# Mutational analysis of a minibinder against an Asp23/Gls24 family protein

The target is an Asp23/Gls24 family envelope stress response protein from Microbacterium, and the sequence used may represent a single domain of it.

Target sequence: MSTPLTSTGLSPIVRGVAGVTDAYSPRPALTQVADMATAALRGAAVPPPEVVVETAGDVVSVSTRIAVDRAASAADVARGVADALLDQLPDGATVSVDVGRIS

The binding site consists of a helix and the exposed edge of a neighboring β-strand. The starting design is an 87-residue minibinder.

Starting sequence: NNNLDKRWAVIIELHFKGTSDFAVLRILLEKGEIVGVSLTRTKPLRDIDVDDLVRKAKALIEEGEEIQEKEFTLPKGVTAIIRTRRL

Structure prediction before any mutation:
């Protein structure tokens, strides 16, 4: 069974990792505004992607930003998120996880 | 000397013998607590005790040098290079 390599398919995987309390777009604020404006012009209310998947040729790169429970180890939670994402990706993929909030 | 009371940047690089795989863990410490994390990598780290690497970084910080780098040999051909810098 395969997971779609999209924000929609990968977001539940990120959110399911122990210690993750939220996930949100890794994109800069100005880029998020542009994405939202583009979606609005197409008549869709599409929120900014929580997991960004980029493919250049055969190279897949995935990034996300998470909030982590203050009681958890943020470094270990970030490791767990990256492990879970890499399990869904082809060999040679790159994963980046930022912890944007610890609460 | 209360080194852990200050702010520190920690960079932990993992290199995997015989491959181009890597992991880079960036941590911001303040008063001994993690206040920021960024992790980039191409390889699952299930066999790596990340919390132990953070403890090793804290031990370097307690030695008192403003900038330090130390290499650790880990099992299965993994080398960790831990760098600490006071902010």
């Amino acid at each position: 069974m395969s997971t779609p390599l999209t924000s929609t398919g990968l977001s539940p995987i990120v959110r399911g990792v122990a210690g993750v309390t939220d996930a949100y777009s890794p994109r800069p604020a100005l880029t998020q505004v542009a994405d939202m404006a583009t979606a609005a012009l197409r008549g869709a209310a599409v929120p900014p992607p929580e997991v960004v998947v980029e493919t250049a040729g055969d190279v897949v790169s995935v990034s996300t930003r998470i909030a982590v429970d203050r009681a958890a180890s943020a470094a270990d939670v970030a490791r767990g998120v990256a492990d879970a994402l890499l399990d869904q990706l082809p060999d040679g993929a790159t994963v980046s996880v930022d912890v944007g909030r610890i609460s | 000397n209360n080194n852990l009371d200050k702010r520190w940047a920690v960079i932990i690089e993992l290199h995997f013998k015989g491959t181009s795989d890597f992991a880079v863990l960036r941590i911001l410490l303040e008063k001994g607590e993690i206040v920021g994390v960024s992790l980039t990598r191409t390889k699952p780290l299930r066999d790596i005790d990340v919390d132990d690497l953070v403890r090793k970084a804290k031990a370097l910080i307690e030695e008192g040098e403003e900038i330090q780098e130390k290499e650790f040999t880990l099992p299965k051909g993994v080398t960790a290079i831990i760098r600490t810098r006071r902010l």

Binder strand 3 pairs with the target strand, with backbone hydrogen bonds from binder V37, L39 and R41 to target V99, V97 and V95, respectively. Their side chains lie against the target helix, which runs through A74 to D87. The binder's following loop and the start of its helix 1 also meet this helix, near target R79 and D83.

All structures and binding effects described here come from computation rather than experiment. Each variant is built on, and compared with, the best design so far, called the baseline. Mutations always refer to the binder.

## 1. L14→V

With the L14→V mutation, predicted target binding is preserved. Position 14 lies in binder strand 1, and neither leucine nor valine makes steady contact with the target, which probably explains why the smaller side chain is tolerated. The baseline is unchanged.

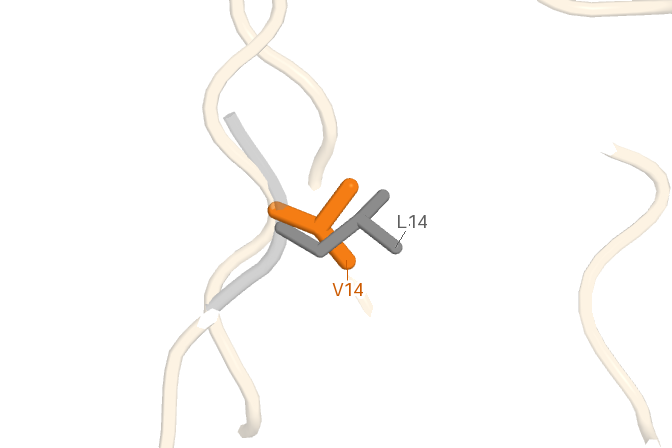
The L14→V site, with no target residue near enough to draw; close-ups show the old side chain in gray, the new one in orange and target residues in blue. Only one of the repeated predictions is pictured each time, with dashes for its possible hydrogen bonds; a bond that most other predictions lack is treated as absent in the text.

## 2. V37→F

The modelled interaction of the V37→F variant loses a great deal of strength against the baseline. V37, in strand 3, packs against target A74, A75 and V99 while pairing with the V99 backbone. With phenylalanine, no reliable binding arrangement emerges. A likely reason is that the ring is too large for the space between the target's helix and strand. V37 stays.

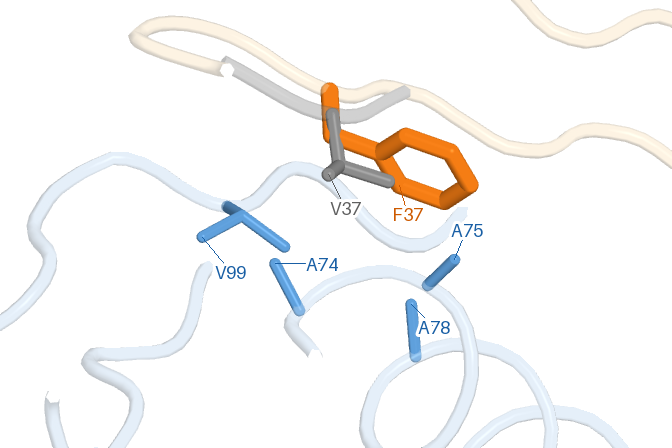
V37→F beside target A74, A75, A78 and V99.

## 3. D5→N and L39→W

In simulations of the complex, the variant carrying D5→N and L39→W is predicted to bind more favorably than the baseline. Loop position 5 has no steady target contact before or after. In strand 3, W39 keeps the leucine's packing on target A78 and R79 and its backbone pairing with V97, and adds a hydrogen bond to the A75 backbone, presumably through the indole NH.

Elsewhere, the backbones of binder L45 and I48 gain hydrogen bonds to target R79. Binder R41 stops packing on target D83, and binder D51 no longer sits close to the like-charged target D76. The mutations are not tested separately, so neither can be given the credit. Both enter the baseline.

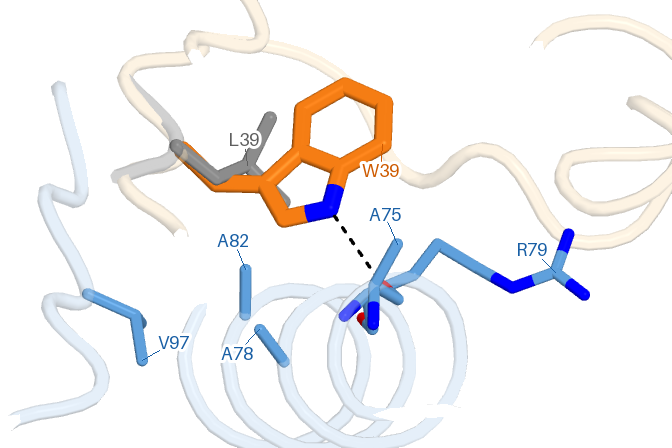
L39→W with target A75, A78, R79, A82 and V97.

## 4. R41→F and L45→W

The predicted consequence of R41→F with L45→W is greatly weakened binding. In the baseline, R41 of strand 3 forms a salt bridge with target D83, hydrogen-bonds to the R79 backbone and packs on A82. Loop residue L45 packs on target R79 and bonds through its backbone to R79 and D83.

The variant cannot be placed on the target with confidence. Bulky aromatic rings may crowd this charged stretch of helix, although their separate effects are unknown. Neither mutation is kept.

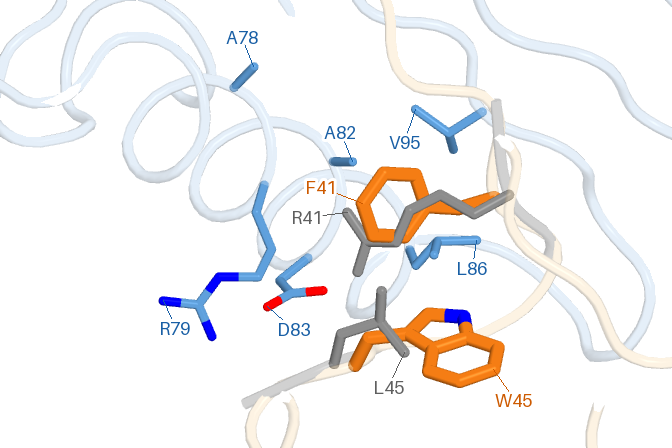
R41→F and L45→W near target R79, A82, D83 and L86.

## 5. R41→F and L45→T

When R41→F is paired with L45→T, computed binding is sharply diminished. F41 still pairs with target V95 and packs on R79 and A82, but its ring offers no polar partner to D83 or the R79 backbone. T45 retains its backbone hydrogen bonds and loses the packing on target R79. Either loss could contribute, and the baseline retains R41 and L45.

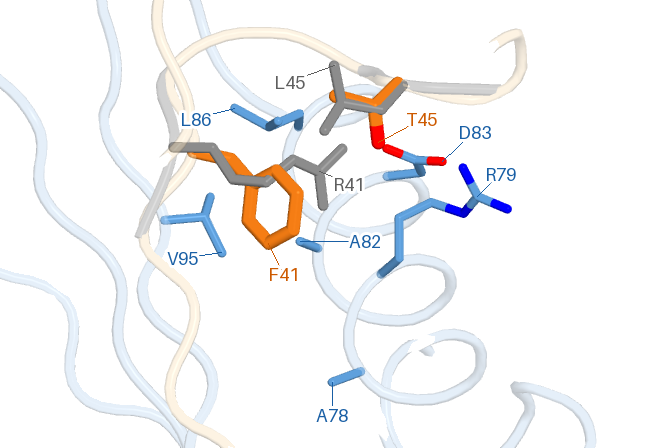
R41→F and L45→T near target R79, A82, D83 and L86.

## 6. L25→R and P44→R

The variant with L25→R and P44→R is predicted to lose much of the baseline's binding strength. L25, in strand 2, only grazes target A75, while P44 in the loop rests on target L86. The variant yields no dependable model of the complex. Both mutations bring long, charged side chains to nonpolar spots, and removing proline may also loosen the loop, but the cause cannot be assigned to either. Both are discarded.

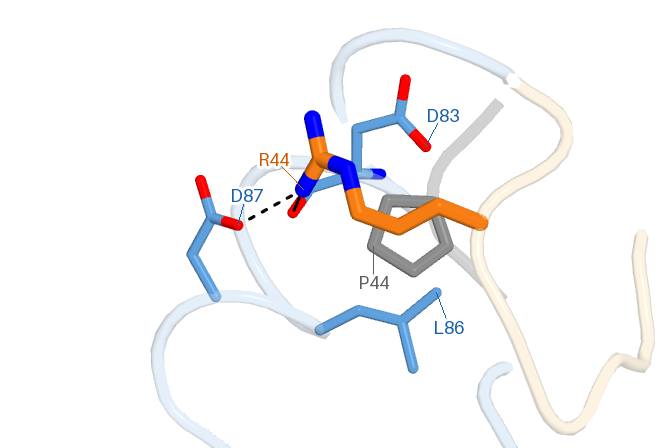
P44→R beside target D83, L86 and D87.

## 7. V35→Y and I48→W

In the modelled complex, the variant combining V35→Y and I48→W is expected to bind less favorably than the baseline. Position 35, in strand 3, has only marginal contact with target I102 as either residue. In the loop, the I48 backbone hydrogen-bonds to target R79, whereas W48 merely brushes that residue. The large ring may shift the loop, although an effect of Y35 cannot be excluded. The baseline stands.

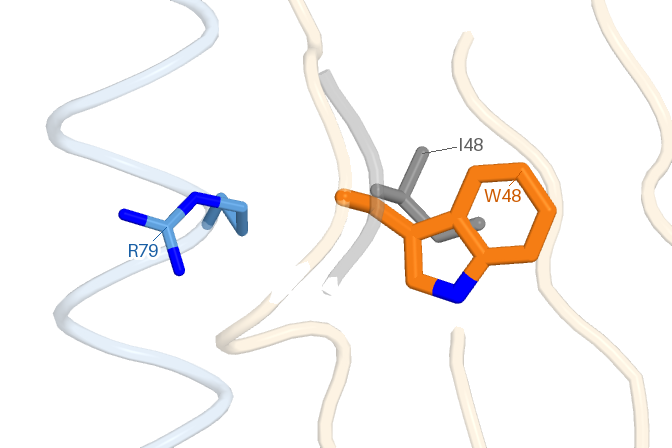
I48→W next to target R79.

## 8. L45→Q

The computed consequence of L45→Q is much weaker binding. Glutamine preserves the backbone hydrogen bonds to target R79 and D83 but no longer packs on R79. Because this is a single mutation, it suggests that nonpolar contact with the arginine's long side chain matters in its own right. The same contact disappears with T45 in variant 5. L45 is retained.

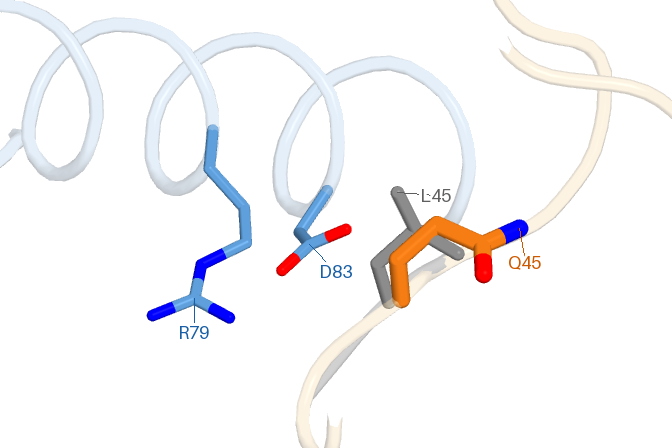
L45→Q with target R79 and D83.

## 9. R41→Q

With R41→Q, predicted target binding is enhanced. Glutamine replaces the salt bridge to target D83 with a neutral hydrogen bond, keeps the A82 packing and V95 pairing, and gains packing on L86. It gives up the bond to the R79 backbone. Hydrogen bonds from binder W39 to target A75, and from the L45 and I48 backbones to target R79, also disappear.

The gain therefore does not come from additional hydrogen bonding. The shorter, uncharged side chain may fit better against target A82 and L86 while still satisfying D83. Q41 joins the baseline.

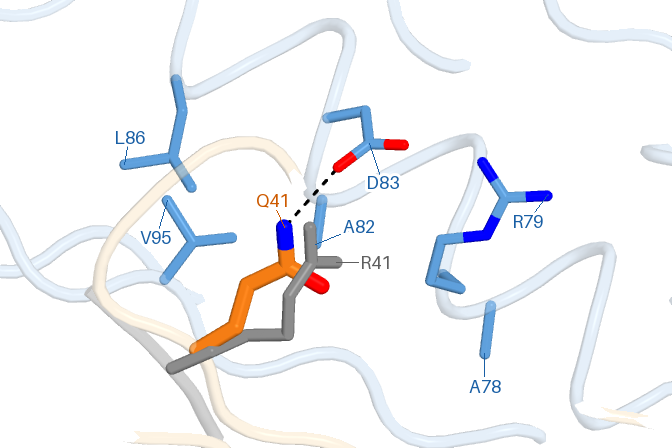
R41→Q among target R79, A82, D83, L86 and V95.

## 10. I67→E

The modelled interaction of the I67→E variant keeps the strength of the baseline. Position 67 lies in strand 4 and has no lasting target contact as either residue, so the new charge probably has little bearing on the interface. The mutation is not carried forward.

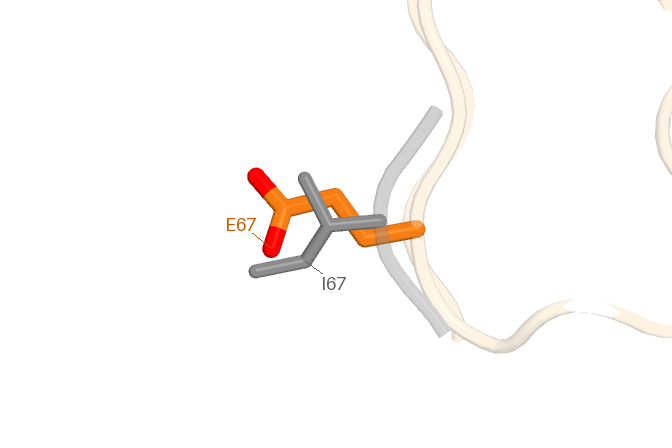
The I67→E site, with no target residue close enough to appear.

## 11. R46→L

In simulations, the R46→L variant is predicted to bind less favorably than the baseline. Loop residue R46 packs on target D83 and forms a salt bridge with D87. Leucine keeps the packing but cannot pair with the D87 charge, which may account for the decline in this background. R46 remains.

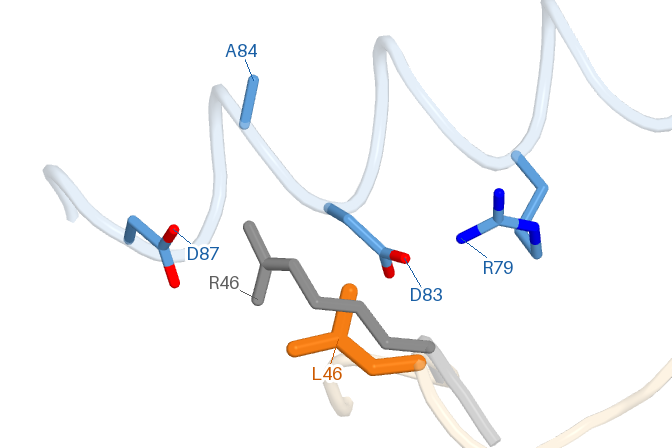
R46→L near target R79, D83, A84 and D87.

## 12. A9→S and W39→L

The predicted consequence of A9→S with W39→L is strengthened binding. Position 9, in strand 1, makes no steady target contact in either form. The restored L39 packs on target A78 and R79 and pairs with V97, just as W39 does in the baseline, where the tryptophan's bond to A75 is already absent.

The binder's R46 backbone gains a hydrogen bond to target D83. However, binder S38 loses its bond to target D98, V50 stops packing on target D76, and D51 again approaches the like charge of D76. These mixed changes do not clearly explain the result, and neither mutation is isolated. Both enter the baseline, showing that tryptophan is not required at position 39.

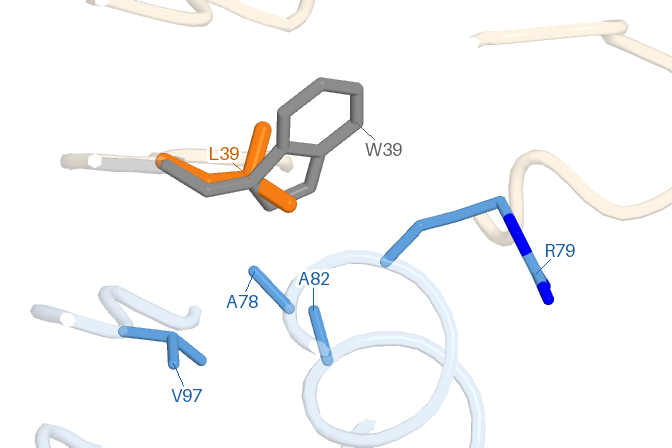
W39→L with target A78, R79, A82 and V97.

## 13. Q41→E and K43→L

With Q41→E and K43→L together, computed binding is preserved. E41 keeps the packing on target A82 and L86 and the pairing with V95. It hydrogen-bonds to the D83 backbone but places a negative charge near that aspartate. Loop position 43 remains peripheral, with K43 grazing target D83 and L86 and L43 grazing only L86. Binder P44 gains packing on D83.

Glutamate has nearly the shape of glutamine, so fit may matter more than charge here, although L43 could mask a cost. The baseline is unchanged.

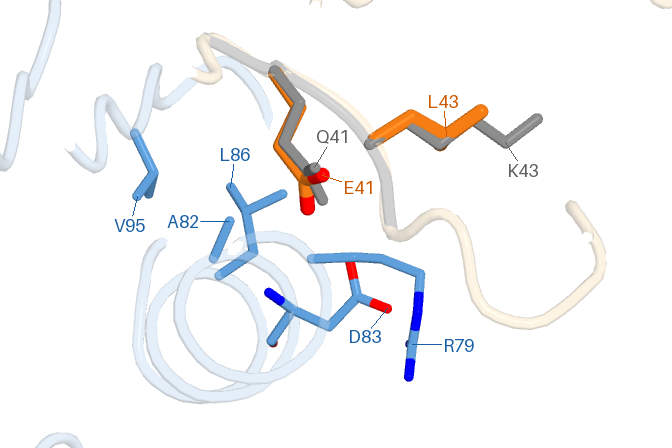
Q41→E and K43→L near target R79, A82, D83 and L86.

## 14. R46→I

The R46→I variant is predicted to keep the binding strength of the baseline. Isoleucine loses the salt bridge to target D87 and the packing on D83, but retains the backbone hydrogen bond to D83.

The salt bridge thus appears dispensable in this design, which qualifies the reading of variant 11. The backbone bond, absent from that earlier baseline, may compensate, but both the side chain and the background differ between the two tests. R46 is kept.

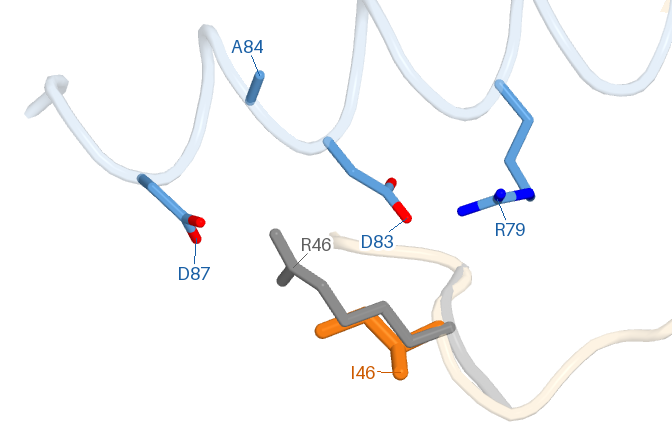
R46→I near target R79, D83, A84 and D87.

## 15. L45→F

In the simulated complex, the L45→F variant is expected to bind about as favorably as the baseline. Phenylalanine maintains the packing on target R79 and the backbone bond to D83. The binder backbone gains bonds to R79 at positions 45 and 48, while P44 and V50 gain packing on target D83 and D76, respectively. Binder D51 is no longer close to D76, and the R46 backbone loses its bond to D83.

These rearrangements bring no net advantage, so L45 stays. The contrast with glutamine supports the inference that position 45 needs a nonpolar surface against target R79.

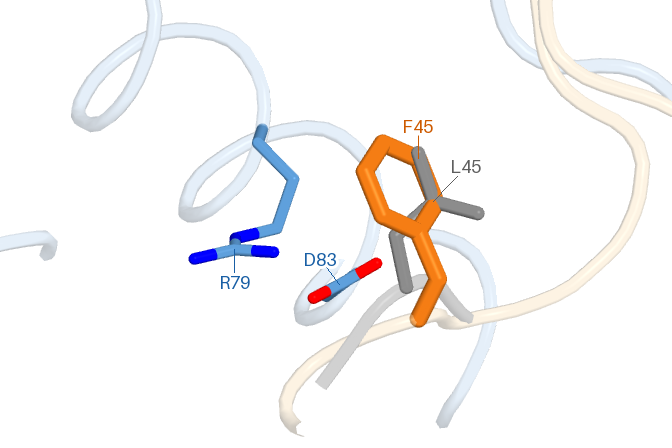
L45→F with target R79 and D83.

## 16. I34→T

The expected consequence of I34→T is preserved binding. I34, in strand 3, makes only glancing contact with target A74, A75 and I102, and threonine still skims A74 and I102. Such light contact probably contributes little. The mutation is not adopted.

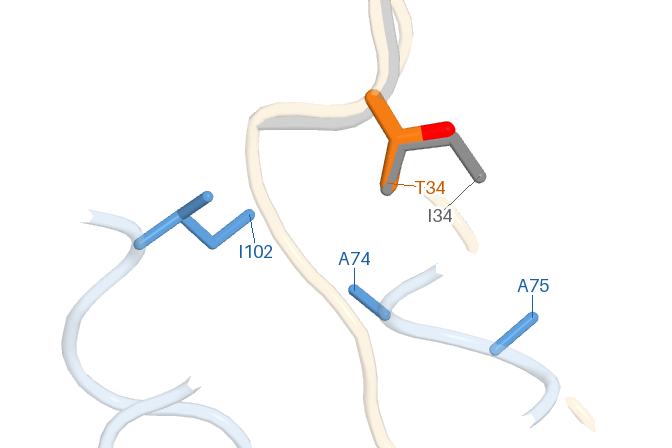
I34→T beside target A74, A75 and I102.

## Final design

The best design is variant 12, which differs from the start by D5→N, A9→S and R41→Q. It is predicted to bind far more favorably than the starting design, and its interface is modelled with confidence. Of the retained mutations, only R41→Q contacts the target steadily or is tested alone.

Final sequence: NNNLNKRWSVIIELHFKGTSDFAVLRILLEKGEIVGVSLTQTKPLRDIDVDDLVRKAKALIEEGEEIQEKEFTLPKGVTAIIRTRRL

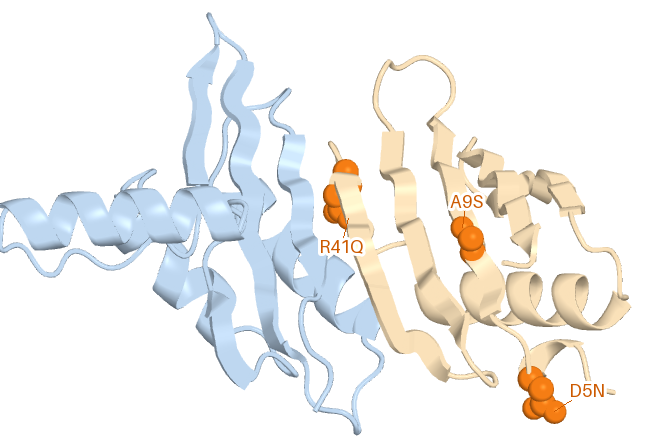
The final complex, with the target in pale blue, the binder in pale orange and side chains that differ from the start as orange spheres.

## What the target wants from a binder

The predictions favor a binder strand that pairs with target V95, V97 and V99 and presents well-fitting side chains to the adjacent helix. Binder position 37 suits a compact residue such as valine against target A74, A75 and V99. Position 39 needs to cover target A78 and R79, for which leucine suffices and tryptophan is accommodated. At position 41, glutamine is preferred to arginine, packing on target A82 and L86 while hydrogen-bonding to D83.

In the binder loop, the models favor leucine or phenylalanine at position 45 against target R79, with backbone bonding to D83. Arginine is a reasonable choice at position 46, although its salt bridge to target D87 is not always needed. The tested changes at binder positions 14, 34 and 67 make little predicted difference.

The clearest changes to avoid are phenylalanine at position 37 and glutamine at position 45. Phenylalanine at 41, arginines at 25 and 44, and large aromatics at 35 and 48 are also disfavored, though only on the evidence of paired mutations.